Substitutions in a minibinder against a PTS EIIA type-2 domain

The site on this PTS EIIA type-2 domain-containing protein from Gemmatimonadota posed a problem of mixed chemistry. Exposed leucines and isoleucines lay among arginines, lysines, a histidine and acidic residues, so a binder had to cover nonpolar surface while accommodating charged and polar groups close by. All structures and binding outcomes described here were computed, not measured.

Target sequence: MRLREFFSEDAISLDLQSTTKDAVLKELVGLLKLDEKAQAMLFKMLKRRETLGSTGIGNRIAIPHCRSLVVSRLRCGFGRSLKGIDFKAIDDQPVNYFFLIVAPPLEVSNQYLPVLGKIAQFAKESDVSARLAKLPTPPEFLALLEEKNI

Starting binder, a helical design of 71 residues: QSPEITEFQLFELIEDKLTKEQMDELAEKISKKYSQKEMSRKLRDFAIKNKGLSLEKMALAFIKFLRKLAQ

In silico complex, binder last:
């Protein structure tokens, strides 16, 4: 299983426009291009998960995630905010790099826990934040995932 | 080999061990006491302290941890 396989170019944004935590969660959900009701549901689930502990894991990275019936398979998105957003991160720094992970309920898919773990491994590598800052295009995000062979 | 569990995977370990109602009650009590940052730090500390436990033992330890926080 390679992490790259769970992302598509059209779910990658290198110039997120949002300035607040709630707004960026909505913008990230929009990358999945679901209908309006499904997007509202995902936003609610993501927000609920964040109240139990920010997914801003440090080094300007957050991994908002949830399970929902609105997806039939695991879906991932990536977003970069050049300015950074106060995401209540564990290290008190703004977050610039967002990995969205949405999975169907447990009885439908068992890929969720491994994918979360792989993104956490990727995020902890020392050069990743600097590499993400310099990405010019979505294909290069995918190439970076491939290079790390995660 | 067991995959290494990080702090943001902890809630997934207990998804099938508590009812929605039980989890909602814990979540409400905990969120009234602790900020998102405070909780993120506590979850990280828990994951570090309990590194190496089997998934089942970690899930049970995590449930006890949440119940203590909710007291």
């Amino acid at each position: 299983m390679r992490l790259r396989e769970f992302f598509s170019e059209d779910a990658i944004s290198l110039d997120l426009q949002s300035t607040t935590k709630d707004a960026v969660l909505k913008e990230l959900v929009g990358l999945l291009k679901l209908d309006e009701k499904a997007q509202a549901m995902l936003f609610k689930m993501l927000k609920r998960r964040e109240t139990l502990g920010s997914t801003g894991i440090g080094n300007r990275i957050a991994i908002p995630h949830c399970r929902s019936l609105v997806v039939s398979r695991l879906r991932c998105g990536f977003g970069r905010s050049l300015k950074g957003i106060d995401f209540k991160a564990i290290d008190d720094q703004p977050v610039n790099y967002f990995f969205l992970i949405v999975a169907p309920p447990l009885e439908v898919s068992n890929q969720y826990l491994p994918v979360l773990g792989k993104i956490a491994q990727f995020a902890k590598e020392s050069d990743v934040s600097a590499r993400l800052a310099k990405l010019p295009t979505p294909p290069e995000f995918l190439a970076l995932l491939e290079e790390k062979n995660i | 080999q067991s995959p290494e569990i990080t702090e943001f995977q902890l809630f997934e370990l207990i998804e099938d061990k508590l009812t929605k109602e039980q989890m909602d009650e814990l979540a409400e009590k905990i969120s009234k006491k602790y900020s998102q940052k405070e909780m993120s730090r506590k979850l990280r500390d828990f994951a570090i302290k309990n590194k190496g436990l089997s998934l089942e033992k970690m899930a049970l330890a995590f449930i006890k941890f949440l119940r203590k926080l909710a007291q």

Each variant was made from the best binder so far, called the reference, and compared with it. The starting design was the first reference.

Variant 1. F11L replaced a helix 1 phenylalanine that lay against target R49 and L52. The substitution was predicted to be harmless but offered no gain, and was not kept. Leucine reached both target residues, suggesting that an aliphatic side chain could stand in for the ring.

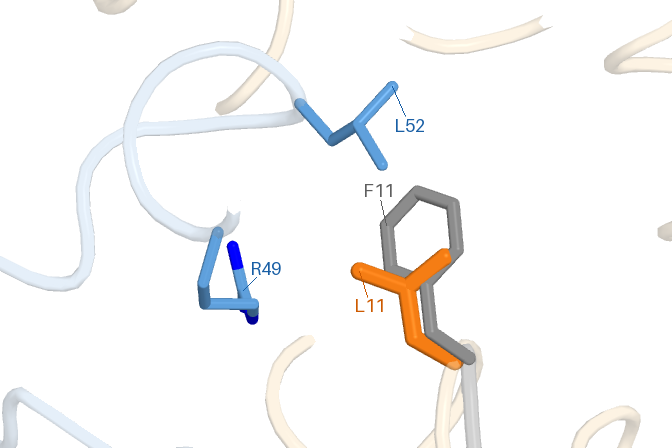
F11L beside target R49 and L52, with the old side chain in gray, the new one in orange and target residues in blue. In every panel, a dashed line is a polar contact in that particular model; some don't hold up in repeat predictions, and the text doesn't count them.

Variant 2. Q36R changed a helix 3 glutamine that hydrogen-bonded to target K21 and the S54 backbone and touched E50, T51 and K88. The modelled interface held level, and the reference stayed. In a shifted pose, arginine bonded to the backbone of target K88 and A89 and formed a salt bridge with D92, perhaps offsetting the lost contacts.

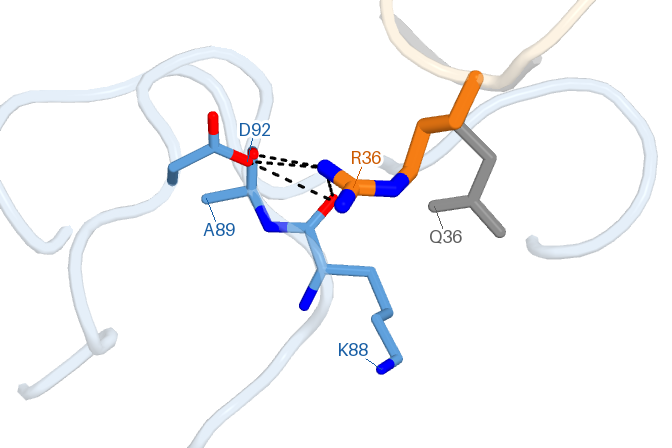
Q36R with target K88, A89 and D92, the old binder overlaid on the new pose.

Variant 3. D24T replaced the helix 2 aspartate that formed a salt bridge with target R48. The modelled interface deteriorated sharply, and no reliable pose emerged. Neutral threonine could not supply that charge pairing, and its branched side chain may also have suited the helix poorly.

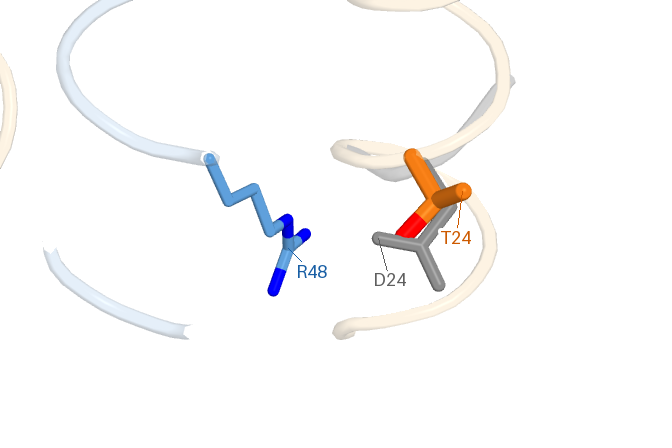
D24T overlaid on the reference pose, with target R48.

Variant 4. F11A removed the ring that rested on target R49 and L52. This was predicted to be very harmful, and the binder could not be placed with confidence. Since leucine had been tolerated, the position probably needed more nonpolar bulk than a methyl group offered.

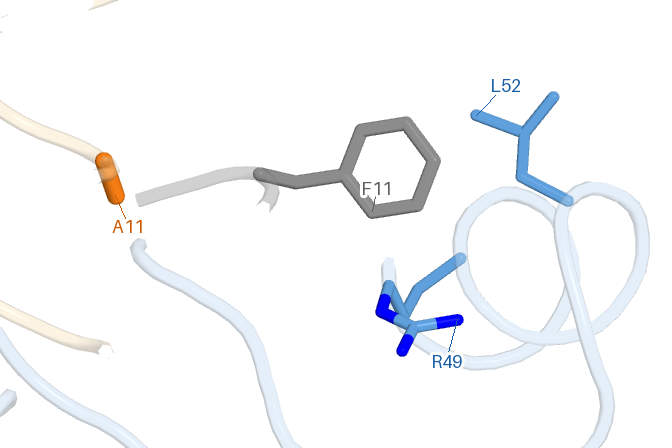
F11A overlaid on the reference pose, with target R49 and L52.

Variant 5. F8Y+D24R altered a helix 1 ring that touched target I57, I63 and A120, along with the aspartate paired with target R48. A large deterioration followed, leaving no dependable model of the interface. Repulsion between the new arginine and target R48 was a plausible cause, consistent with D24T, but could not be separated from the effect of the tyrosine hydroxyl.

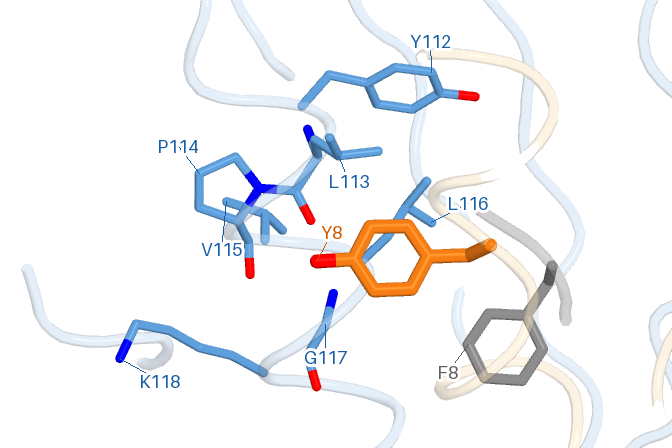
F8Y overlaid on the reference pose, with target residues Y112 through K118.

Variant 6. E12A shortened a helix 1 glutamate lying against target Y112 and L113. The modelled interface improved greatly, and this variant became the reference. Alanine kept both contacts, while binder A27 gained contact with target R48 and binder I30 with target L52. The likely benefit was that a carboxylate no longer had to shed water beside largely nonpolar side chains.

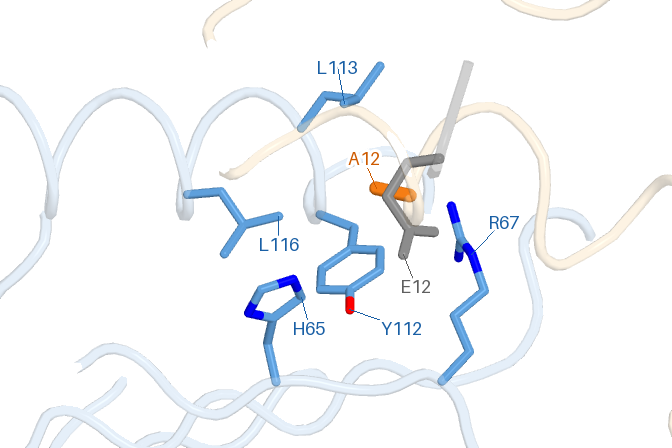
E12A among target H65, R67, Y112, L113 and L116.

Variant 7. D16N neutralized a helix 1 aspartate that touched target L106. The substitution was predicted to be strongly harmful. Asparagine only grazed target P105. The lost charge may have mattered near the target's arginines, although the contacts alone did not explain so large an effect.

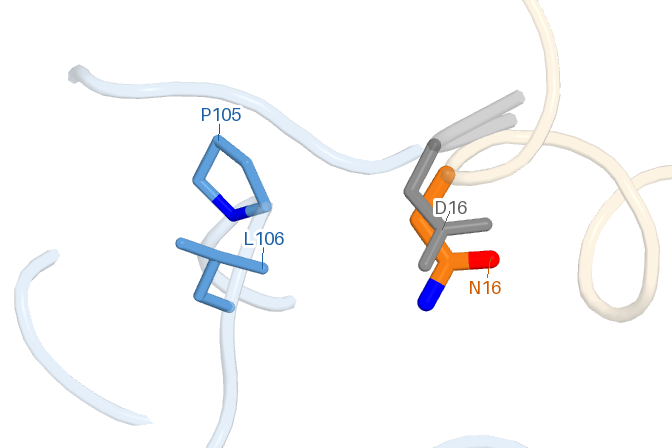
D16N with target P105 and L106.

Variant 8. F8N+D16Q replaced the ring against target I57 and I63 and the aspartate against target L106. The modelled interface deteriorated severely, with no credible pose. As in D16N, position 16 had lost its charge, which made D16Q a suspect, but neither substitution was tested alone.

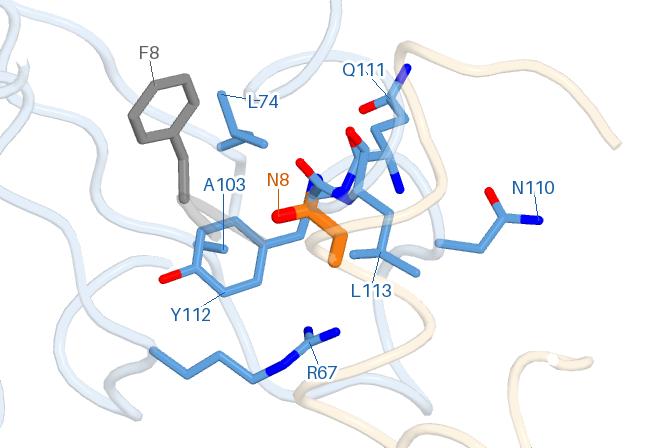
F8N overlaid on the reference pose, with target residues including R67, Y112 and L113.

Variant 9. K37E reversed the charge of a helix 3 lysine that touched target K88 and formed a salt bridge with D92. The predicted harm was large. Glutamate sat close to target D92, and binder Q36 lost its backbone bond to target S54. Repulsion between the carboxylates probably unsettled this part of the interface.

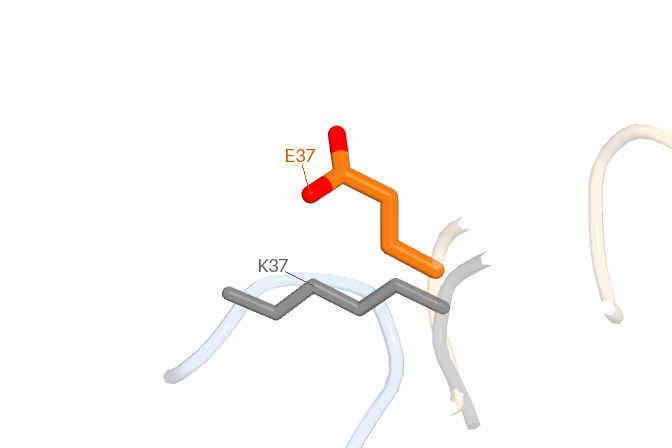
K37E with the old binder overlaid on the new pose and no target residue near enough to draw.

Variant 10. E7D shortened a helix 1 glutamate that had no persistent contact with the target. The modelled interface deteriorated badly, and the binder's placement became uncertain. The contacts offered no explanation, though aspartate's weaker preference for helices might have contributed.

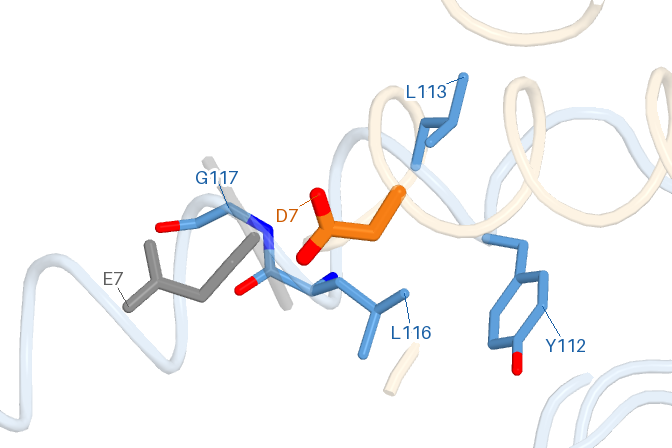
E7D overlaid on the reference pose, with target Y112, L113, L116 and G117.

Variant 11. L26E put an acid in place of a helix 2 leucine that only brushed target L52. It was predicted to be highly harmful, and no trustworthy pose was found. The leucine may have supported the binder's own hydrophobic packing, where a charge would be costly.

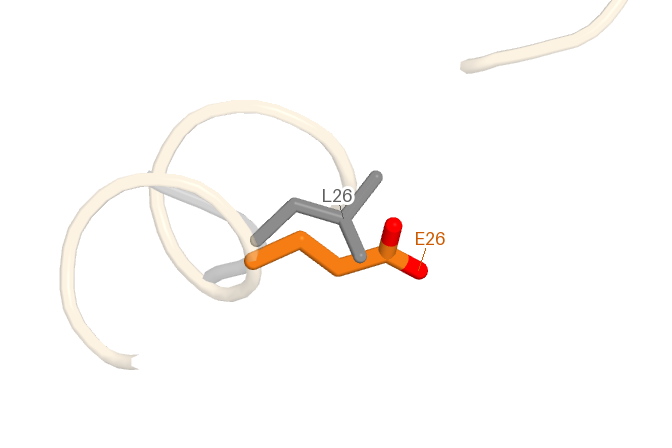
L26E overlaid on the reference pose, with no target residue near enough to draw.

Variant 12. K20N exchanged a helix 2 lysine that made marginal contact with target R48. A large improvement in the modelled interface made this the reference, now carrying E12A+K20N. Asparagine formed both side-chain and backbone hydrogen bonds with target R48. Replacing a nearby positive charge with a bonding partner probably accounted for the gain.

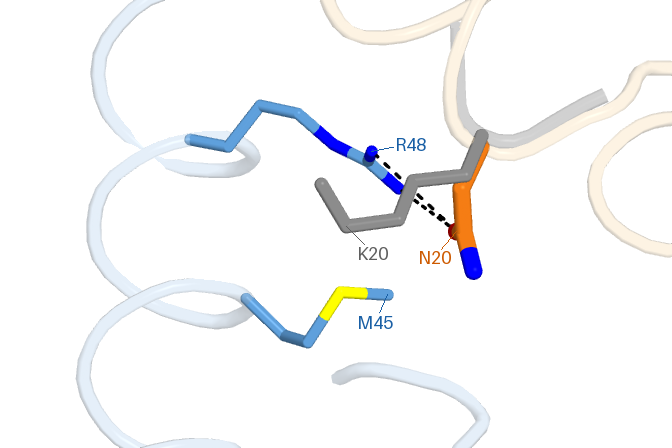
K20N with target M45 and R48.

Variant 13. M23K+K37M changed a helix 2 methionine resting on target R48 and the lysine paired with target D92. Together they were predicted to be very harmful. Binder K23 brought a positive charge beside target R48, while binder M37 touched target D92 without a salt bridge. Either change could have contributed.

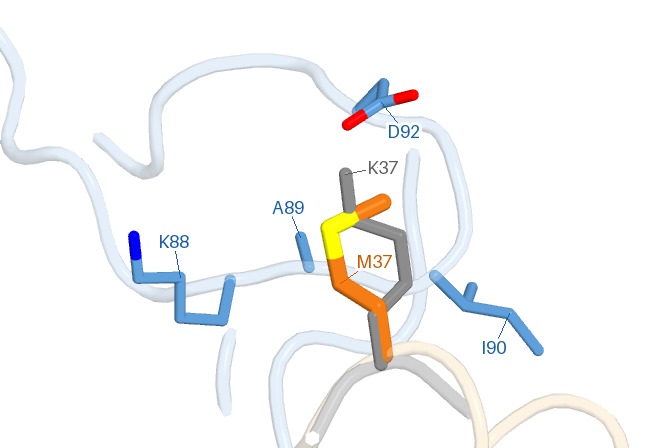
K37M with target K88, A89, I90 and D92.

Variant 14. Q9A+N20D replaced a helix 1 glutamine that touched target L116 and bonded to the L113 backbone, plus the asparagine bonded to target R48. The modelled interface neither improved nor deteriorated appreciably, so the reference stood. Binder D20 formed a salt bridge with target R48, while binder A9 scarcely reached target L113. A gain may have cancelled a loss, or both effects may have been small.

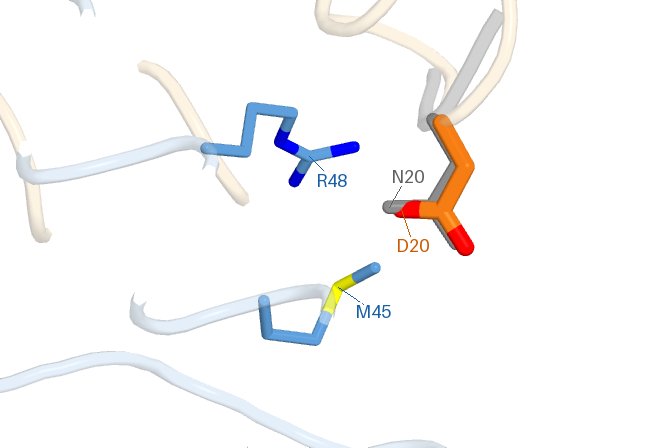
N20D with target M45 and R48.

Variant 15. E15P replaced a helix 1 glutamate that hydrogen-bonded to the backbone of target R67. The modelled interface deteriorated. The pose shifted and proline lay against target R49, possibly reflecting both the lost bond and proline's tendency to distort helices.

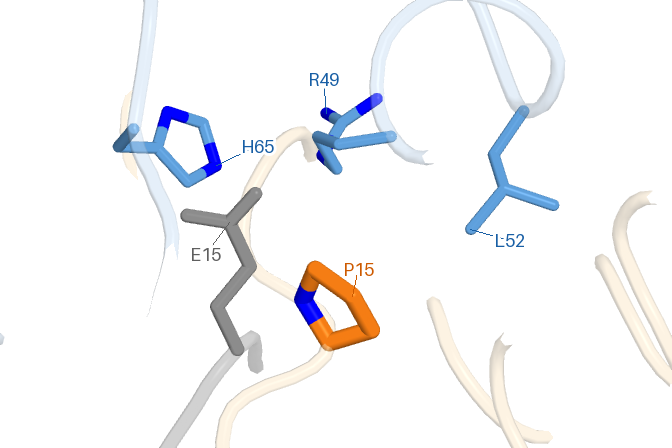
E15P with target R49, L52 and H65, the old binder overlaid on the new pose.

Variant 16. K37N put a neutral amide in place of the lysine paired with target D92. It was predicted to be harmless, though no better, and was not carried forward. Asparagine hydrogen-bonded to target D92, and binder R41 gained a bond to the backbone of target I90. A neutral donor thus appeared sufficient here.

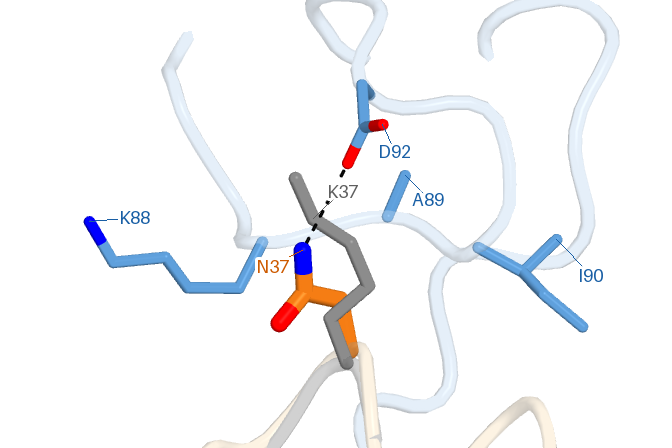
K37N with target K88, A89, I90 and D92.

Variant 17. F8N+L43N replaced the ring against target I57, I63 and A120 and a helix 3 leucine that skimmed target R49, L52 and G53. The pair was predicted to be helpful and was kept. Binder N8 hydrogen-bonded to target R49 and H65 while still touching I63, and binder N43 bonded to the backbone of target L52. Satisfying these polar groups may have outweighed the lost ring, though neither substitution could be credited alone. The result also strengthened the suspicion against D16Q in variant 8.

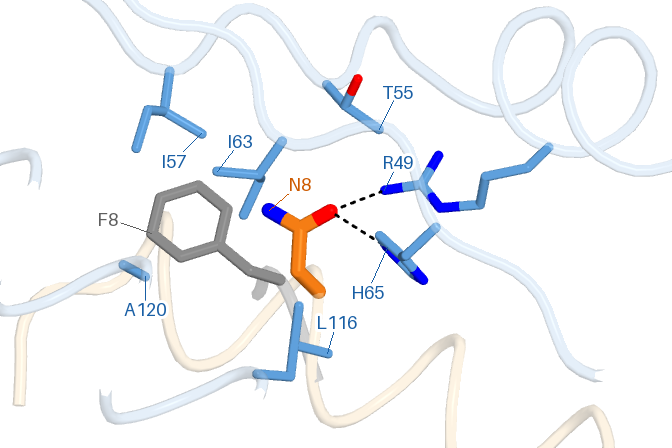
F8N among target residues including R49, I57, I63 and H65.

The best design overall was variant 17, carrying F8N+E12A+K20N+L43N. Its interface was modelled with confidence and was greatly improved over the start.

Final sequence: QSPEITENQLFALIEDKLTNEQMDELAEKISKKYSQKEMSRKNRDFAIKNKGLSLEKMALAFIKFLRKLAQ

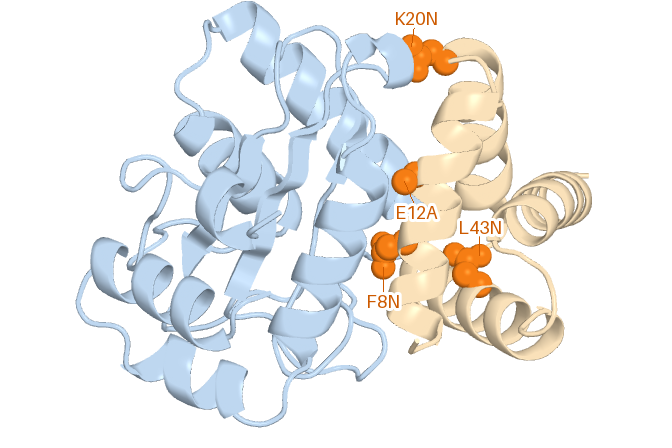
The final complex, with the target in pale blue, the binder in pale orange and side chains that differ from the start as orange spheres.

On binder helix 1, the predictions favored a small, uncharged residue at position 12 against target Y112, and phenylalanine or leucine at 11 over target R49 and L52. Aspartate was preferred at 16, where it paired with target R67 in the final model. Asparagines at binder positions 8 and 43 were favored as a pair.

On helix 2, the preferred arrangement surrounded target R48 with a hydrogen-bond acceptor at binder position 20, methionine at 23 and aspartate at 24. On helix 3, binder position 36 accepted glutamine or arginine, and position 37 did best with a donor for target D92, either lysine or asparagine. The predictions argued against positive charges facing target R48, an acid facing target D92, loss of bulk at binder position 11 and proline at 15. They also favored retaining binder E7 and L26, despite how little those residues touched the target.